Researcher: The target is a DUF4274 domain-containing protein from Bacillaceae.

Target sequence: MDKQNINVLEQLLYYTDKINILSHLSKMDNPLMLHFFAANYNWNNGFDIPMAILENKTCDFGTGLLMFHYADGFRMLENPNGGTDHSLEHWGYFLNKVYHKLVNKEFKSQKISFDPGLTKVQRYKLQKINPDLPELLISQSPGVVVDIPAI

Starting minibinder: RRRTDEEYVDELRRAAEYLEKLAKNEENLEEVKQLAEQVERAAERGTEAAFDALFRQARYLKRKLRRER

Predicted complex (target, then binder):
């Protein structure tokens, strides 16, 4: 990733208000830029921006998987029958959208690999709690392994 | 794996402590407290992805709080 692209991501992450971030993301056609932005996003800033990434036509399957896990999708998988209280309503809505797109393979590409990094013990324990969980949610996704910059 | 859960947690705890010293208003301090709570939950049952997300969140807050000094 060149320095100019890193500067663009830095401007979006730290120096751009939400409305202008959303506008820029809607026009972004570089799946790797979307992936790096999603990885460096501060989740305390809400789910409108992650939803816009997810809905961008160039969003890769690996980026969806990254967002699922970075938004704590593992918690959702551990508690498949758990309800969502009012404080978690936006989290639950986003995670269900990502879950649906991942399971139904509603991404146009699978070119950026993301590995959730579950250990054998973690995988075993999760599969006992949730035996019907889709394997793709806890497995490394297809594509090229990339080095995600810290921004 | 390259790093143990204990190593992740120790680094994140130190980061959260540093960030608490940088926070100058109640909103920023509450955001740092939320990070610290997430670190303790991850210490119990964190995945590698959860730790990576917390490191990136700590980096974000460090940059935000230093800018506001």
């Amino acid at each position: 990733m060149d320095k100019q692209n890193i500067n663009v991501l830095e401007q979006l992450l730290y120096y751009t208000d939400k409305i202008n971030i959303l506008s820029h993301l809607s026009k972004m056609d570089n799946p790797l830029m979307l992936h790096f932005f999603a990885a460096n996003y501060n989740w305390n800033n809400g789910f409108d921006i992650p939803m816009a990434i997810l809905e961008n036509k160039t969003c890769d399957f690996g980026t969806g998987l990254l967002m699922f896990h970075y938004a704590d999708g593992f918690r959702m998988l551990e508690n498949p029958n758990g309800g969502t209280d009012h404080s978690l309503e936006h989290w639950g809505y986003f995670l269900n959208k990502v879950y649906h797109k991942l399971v139904n393979k509603e991404f146009k590409s699978q070119k950026i690999s993301f590995d959730p990094g579950l250990t054998k013990v973690q995988r075993y324990k999760l599969q006992k709690i949730n035996p019907d969980l889709p394997e793709l949610l806890i497995s490394q996704s297809p594509g090229v392994v990339v080095d995600i910059p810290a921004i | 794996r390259r790093r143990t859960d204990e190593e992740y947690v120790d680094e994140l705890r130190r980061a959260a402590e540093y960030l608490e010293k940088l926070a100058k208003n109640e909103e920023n301090l509450e955001e740092v407290k939320q990070l610290a709570e997430q670190v303790e939950r991850a210490a119990e049952r964190g995945t590698e992805a959860a730790f990576d997300a917390l490191f990136r969140q700590a980096r974000y807050l460090k940059r935000k709080l230093r800018r506001e000094r």

Modeller: Every structure and binding outcome here is computed, not measured.

Researcher: The first mutant is A49G+R59I+R63D, in binder helix 3. Ala49 rests against target His69 and Pro116, Arg59 hydrogen-bonds to the target backbone at Ala150 and Ile151, and Arg63 forms a salt bridge with target Glu10. Is binding impaired?

Modeller: Yes, severely in the prediction, so the starting design remains the baseline. No reliable binding arrangement emerges. Aspartate may repel target Glu10, and glycine may weaken the helix, but their effects cannot be separated.

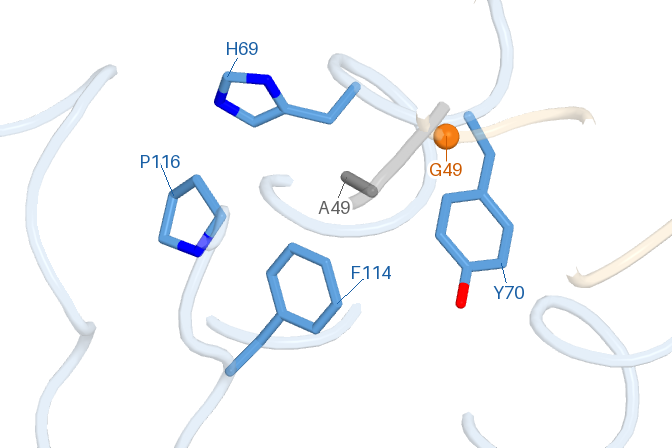
A49G beside target His69, Tyr70 and Pro116, with the old side chain gray, the new one orange and target residues blue. Each close-up shows one of several predicted models, with close polar atoms joined by dashes; a bond that most other predictions lack is treated as absent in the text.

Researcher: Take E31Q+R45L+A53Q. Binder Glu31, in helix 2, hydrogen-bonds to target Asn42 and Asn44, loop residue Arg45 pairs with target Glu78, and Ala53 in helix 3 touches target Tyr70. Does this reduce affinity?

Modeller: No, predicted affinity is about the same, and the baseline stays. Gln31 loses those hydrogen bonds, Leu45 meets target Phe74, and Gln53 reaches target Trp43. New contacts, including a salt bridge from binder Arg41 to target Asp72, may offset the losses.

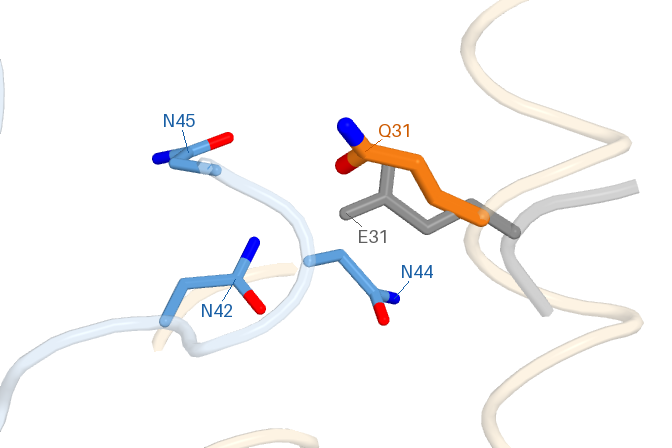
E31Q with target Asn42, Asn44 and Asn45.

Researcher: In E48H+R59F+R63V, binder Glu48 initially lies against target Gly117, while the arginines hold the target's chain end and Glu10. What is the expected outcome?

Modeller: Likely much impaired relative to the baseline, which stands. The model cannot place this mutant confidently. Hydrophobic side chains cannot reproduce the arginines' polar bonds, a plausible cause, though His48 could contribute.

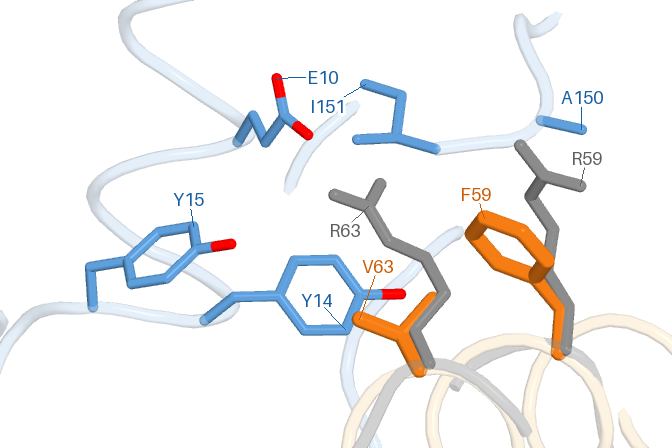
R59F+R63V laid onto the earlier design's pose, near target Glu10, Tyr14, Ala150 and Ile151.

Researcher: E31Q+Q38R+A50Q changes binder Glu31, bonded to target Asn42 and Asn44, plus Gln38 in helix 2 and Ala50 in helix 3, neither in lasting contact. Does the modelled complex tighten or loosen?

Modeller: It tightens in the model, and this becomes the baseline. Arg38 forms a salt bridge with target Asp72 and bonds to the target's Tyr70 backbone. Gln50 also bonds to Asp72, while Gln31 bonds to target Asn42, Asn44 and Asn45. Engaging the acidic Asp72 probably helps, although no mutation is isolated.

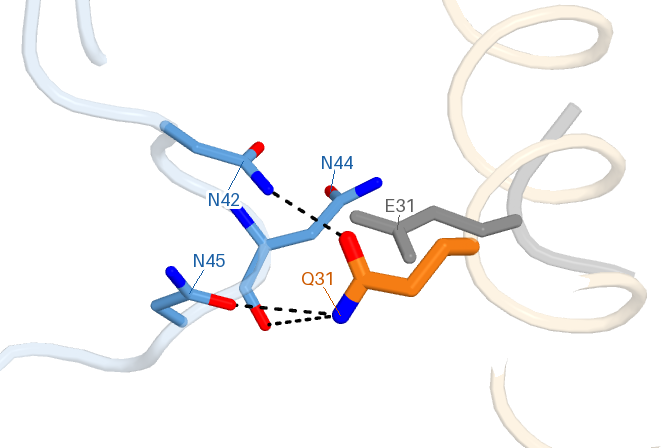
E31Q beside target Asn42, Asn44 and Asn45.

Researcher: Consider L35F+E48A+A53S. Binder Leu35, in helix 2, grazes target Asn44, Glu48 touches target Gly117, and Ala53 touches target Tyr70. Is binding improved over the baseline?

Modeller: Yes, predicted binding improves, and all three mutations carry forward. Phe35 and Ala48 keep their predecessors' contacts, while Ser53 adds a hydrogen bond to the target's Tyr70 backbone. A small hydroxyl seems to fit there, but it need not be the source of the gain.

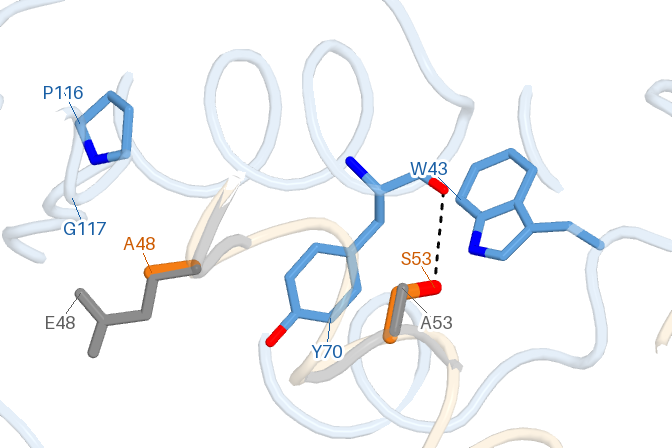
E48A+A53S with target Trp43, Tyr70, Pro116 and Gly117.

Researcher: D52Q+R56S+R67A alters binder helix 3. Asp52 leans on target Tyr70, Arg56 bonds to target Asn40 and the Ile148 and Pro149 backbone, and Arg67 contacts target Tyr14 and Tyr15. Is binding impaired?

Modeller: No, it is predicted to be preserved, and the baseline is unchanged. Ala67 loses contact, but Gln52 bonds to target Tyr70, Ser56 to the target's Ala39 backbone, and binder Arg59 to target Asn40. These replacement hydrogen bonds may compensate.

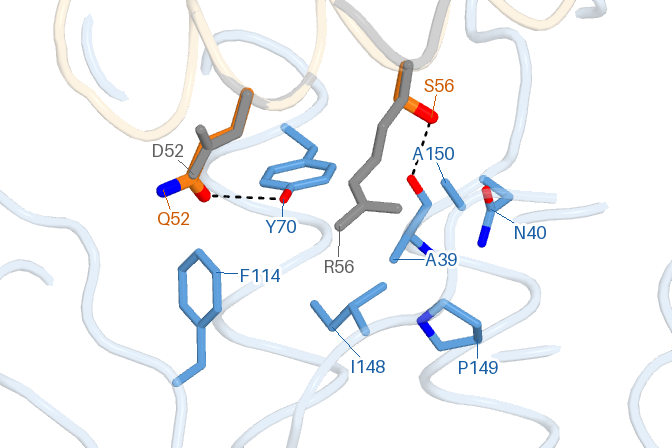
R56S+D52Q with target Ala39, Asn40, Tyr70 and Ile148.

Researcher: With R45N+S53A+K64M, the binder replaces Arg45, paired with target Glu78, Ser53, bonded to target Tyr70, and Lys64 in helix 3, which has no stable partner. Does affinity fall?

Modeller: No, computed affinity is about level, so the baseline holds. Asn45 hydrogen-bonds to target Glu78 and Gln122, Ala53 keeps only its packing, and Met64 brushes target Tyr14. Apparently neither Arg45's salt bridge nor Ser53's hydrogen bond is indispensable.

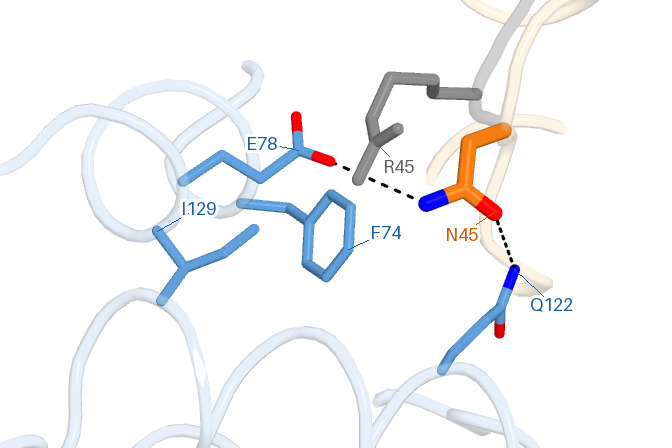
R45N with target Phe74, Glu78, Gln122 and Ile129.

Researcher: For Q34D+D52Q+L61F, binder Gln34 in helix 2 starts against target Asn44, Asp52 against target Tyr70, and Leu61 in helix 3 just reaches target Asn42. What outcome is expected?

Modeller: Likely far weaker binding than the baseline, so it is dropped. Phe61 covers target Asn42 and Asn44, and Asp34 hardly reaches Asn44. Binder Gln31 loses its bonds to target Asn42 and Asn45, and binder Arg38 its salt bridge. Since D52Q appeared in a neutral mutant, added charge or bulk beside the asparagines is the likelier cause.

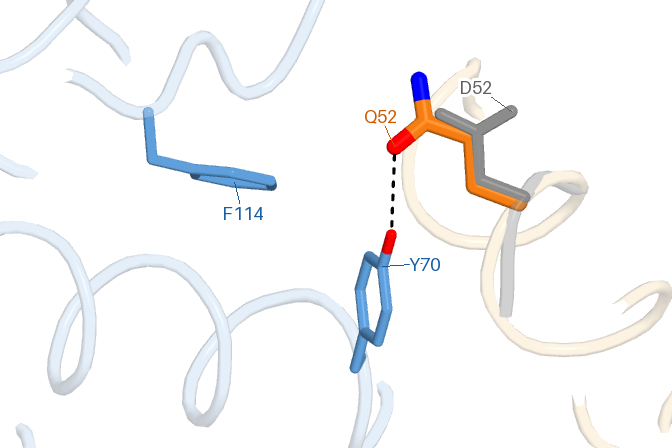
D52Q with target Tyr70 and Phe114.

Researcher: Now A49W+Q50K+Y60N. Binder Ala49 nestles among target His69, Tyr70 and Pro116, Gln50 now only skims target Asp72 and its neighbours, and Tyr60 lies against target Tyr14 and Asn42. Does the complex tighten or loosen?

Modeller: The modelled complex loosens greatly, with no dependable pose, and the baseline stays. Tryptophan probably overfills alanine's space, while Asn60 gives up an aromatic packing surface.

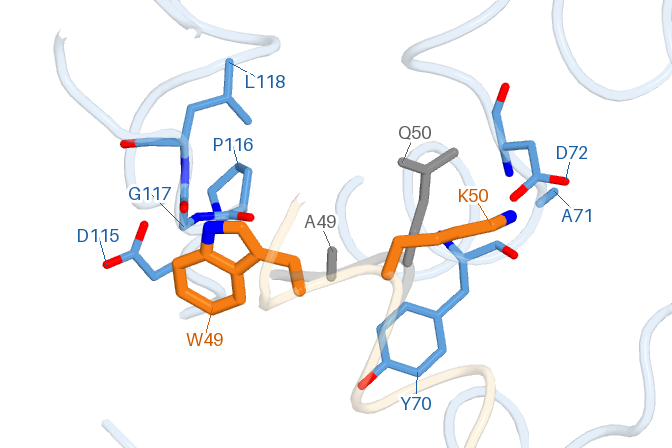
A49W+Q50K laid onto the earlier design's pose, near target Tyr70, Asp72 and Pro116.

Researcher: Q31K+R59W+R67I replaces binder Gln31, bonded to the target's asparagine loop, Arg59, against target Ala150 and Ile151, and Arg67, beside target Tyr14 and Tyr15. Does binding improve?

Modeller: No, predicted binding declines, and the mutant is set aside. Trp59 and Ile67 still reach the same target residues, but Lys31 keeps only a backbone bond to target Asn44. Binder Arg38, Arg56 and Gln57 also lose polar contacts, suggesting that packing does not make up for a thinner polar network.

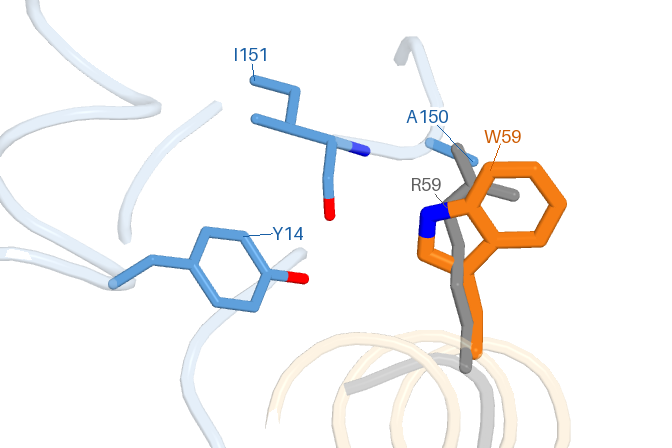
R59W with target Tyr14, Ala150 and Ile151.

Researcher: R59K+Y60G+R63E changes binder Arg59 at the target's chain end, Tyr60 against target Tyr14 and Asn42, and Arg63, paired with target Glu10. Does it reduce affinity?

Modeller: Yes, predicted affinity drops sharply, and the baseline remains. Lys59 retains arginine's contacts, but Gly60 scarcely reaches target Tyr14, and Glu63 loses the salt bridge, as does binder Arg38. Removing the ring and putting an acid near target Glu10 are the likely costs.

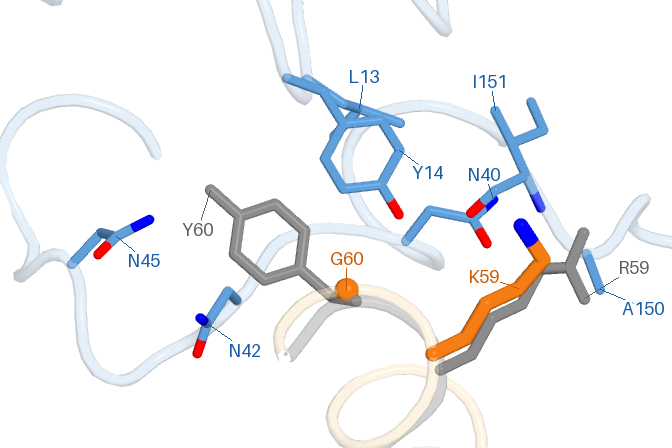
R59K+Y60G with target Tyr14, Asn42, Ala150 and Ile151.

Researcher: In R45V+G46D+D52L, binder Arg45 starts paired with target Glu78, loop residue Gly46 bonds through its backbone to target Gln122, and Asp52 touches target Tyr70. What is the expected result?

Modeller: Likely heavily impaired, so nothing is kept. Leu52 still meets target Tyr70, but Val45 has no lasting partner. Asp46 keeps the backbone bond yet sits near target Asp72, which loses its salt bridge to binder Arg38. Charge repulsion or the loss of glycine's flexibility could be responsible.

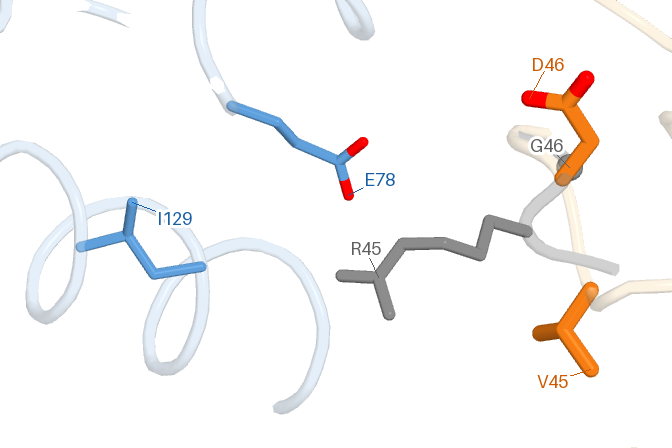
G46D+R45V with target Glu78 and Ile129.

Researcher: Q31T+L61H+R67M alters binder Gln31, bonded to the target asparagines, Leu61, grazing target Asn42, and Arg67, bonded to the target's Tyr14 backbone. Is the complex tighter or looser?

Modeller: Looser in the model, leaving the baseline in place. His61 bonds to target Asn42 and Met67 lies against target Tyr14 and Tyr15, but Thr31 only brushes target Asn44. Threonine may be too short for glutamine's network, and binder Arg38 also loses its bonds to target Tyr70 and Asp72.

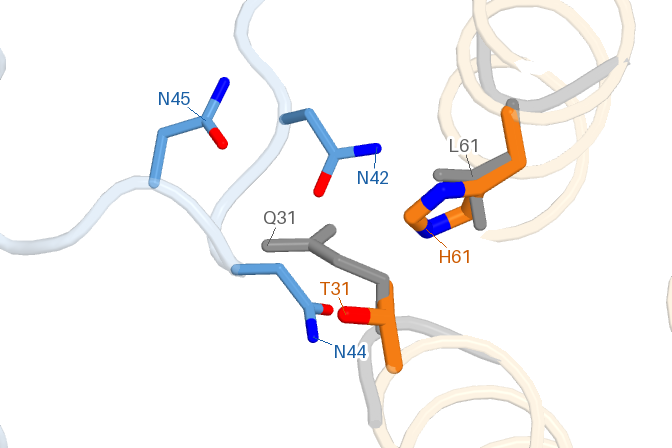
Q31T+L61H with target Asn42, Asn44 and Asn45.

Researcher: Take R38I+Q50A+S53W. Binder Arg38 pairs with target Asp72, Gln50 lightly touches it, and both Arg38 and Ser53 bond to the target's Tyr70 backbone. Is binding improved?

Modeller: No, predicted binding declines steeply, and the mutant is discarded with its position unresolved. Isoleucine cannot form the salt bridge, and tryptophan may crowd a site that accommodates alanine, serine and glutamine.

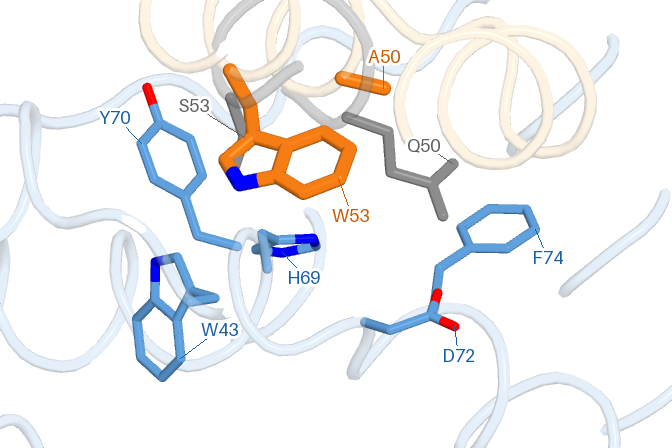
S53W+Q50A with target Trp43, His69, Tyr70 and Asp72.

Researcher: G46D+R59K+L61M changes binder Gly46, bonded to target Gln122, Arg59, bonded to target Ile151, and Leu61, near target Asn42. Is binding impaired?

Modeller: Yes, the predicted loss is large, and the baseline stands. Lys59 keeps its packing but not its hydrogen bond, and Met61 makes only glancing contact. Binder Arg38 and Arg41 both lose their salt bridges to target Asp72. Both mutants carrying G46D fare badly, which implicates it without isolating it.

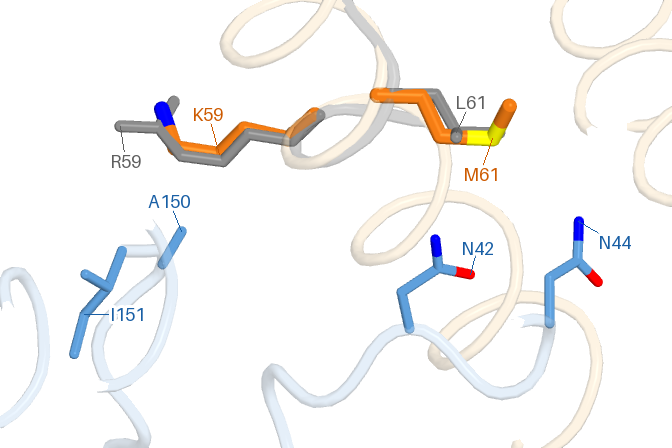
R59K+L61M with target Asn42, Asn44, Ala150 and Ile151.

Researcher: In Q31E+F35I+D52S, binder Gln31 begins bonded to target Asn42, Asn44 and Asn45, Phe35 skims target Asn44, and Asp52 touches target Tyr70. Is affinity reduced?

Modeller: Yes, computed affinity falls, so the baseline holds. Ile35 and Ser52 keep similar contacts, while Glu31 no longer bonds to target Asn45 or the Asn44 backbone. Glutamate's side chain cannot donate hydrogen bonds as glutamine's does, which may explain part of the decline.

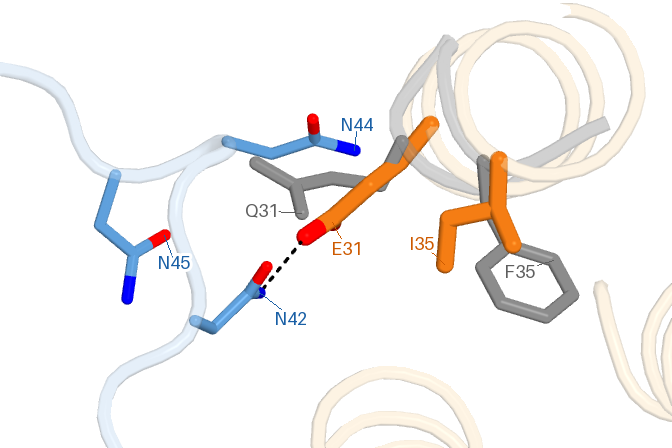
Q31E+F35I with target Asn42, Asn44 and Asn45.

Researcher: Q34Y+A49F+Q50I replaces binder Gln34, against target Asn44, Ala49, among target His69, Tyr70 and Pro116, and Gln50, close to target Asp72. What outcome is expected?

Modeller: Likely far worse than the baseline, and it is not adopted. No trustworthy pose emerges. As with tryptophan, a large ring at binder position 49 probably does not fit, although the other mutations may contribute.

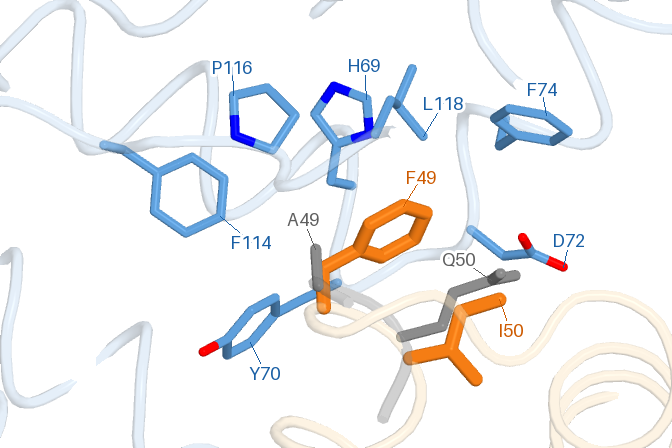
A49F+Q50I with target His69, Tyr70, Asp72 and Pro116.

Researcher: Which design is best overall?

Modeller: The one carrying E31Q+L35F+Q38R+E48A+A50Q+A53S. It is predicted to bind far better than the start, with a confidently modelled interface.

Final sequence: RRRTDEEYVDELRRAAEYLEKLAKNEENLEQVKQFAERVERAAERGTAAQFDSLFRQARYLKRKLRRER

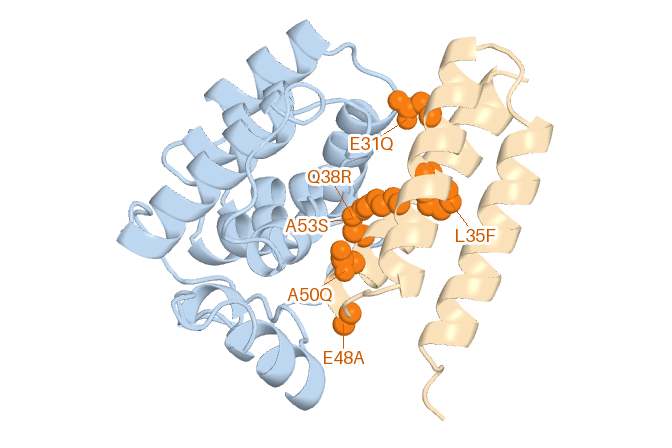
The final complex, with the target pale blue, the binder pale orange and side chains that differ from the start as orange spheres.

Researcher: What does this target want from a binder?

Modeller: The predictions favor neutral amides at binder positions 31, 34 and 57, facing the target's asparagine loop, and arginines at 38 and 41, facing target Asp72. Every mutant that loses the Arg38 salt bridge fares worse. They also favor glycine at binder position 46, alanine at 49 and a modest side chain at 53. Further along the binder, aromatic Tyr60 covers target Tyr14, Arg59 holds the target's chain end, and Arg63 pairs with target Glu10. Binder positions 45, 52, 56 and 67 appear more forgiving.

Because the mutations come in groups, each preference is an inference. On the binder, the predictions argue against large rings at 49 or 53, acids at 34, 46 or 63, and giving up Gln31, Arg38 or Tyr60.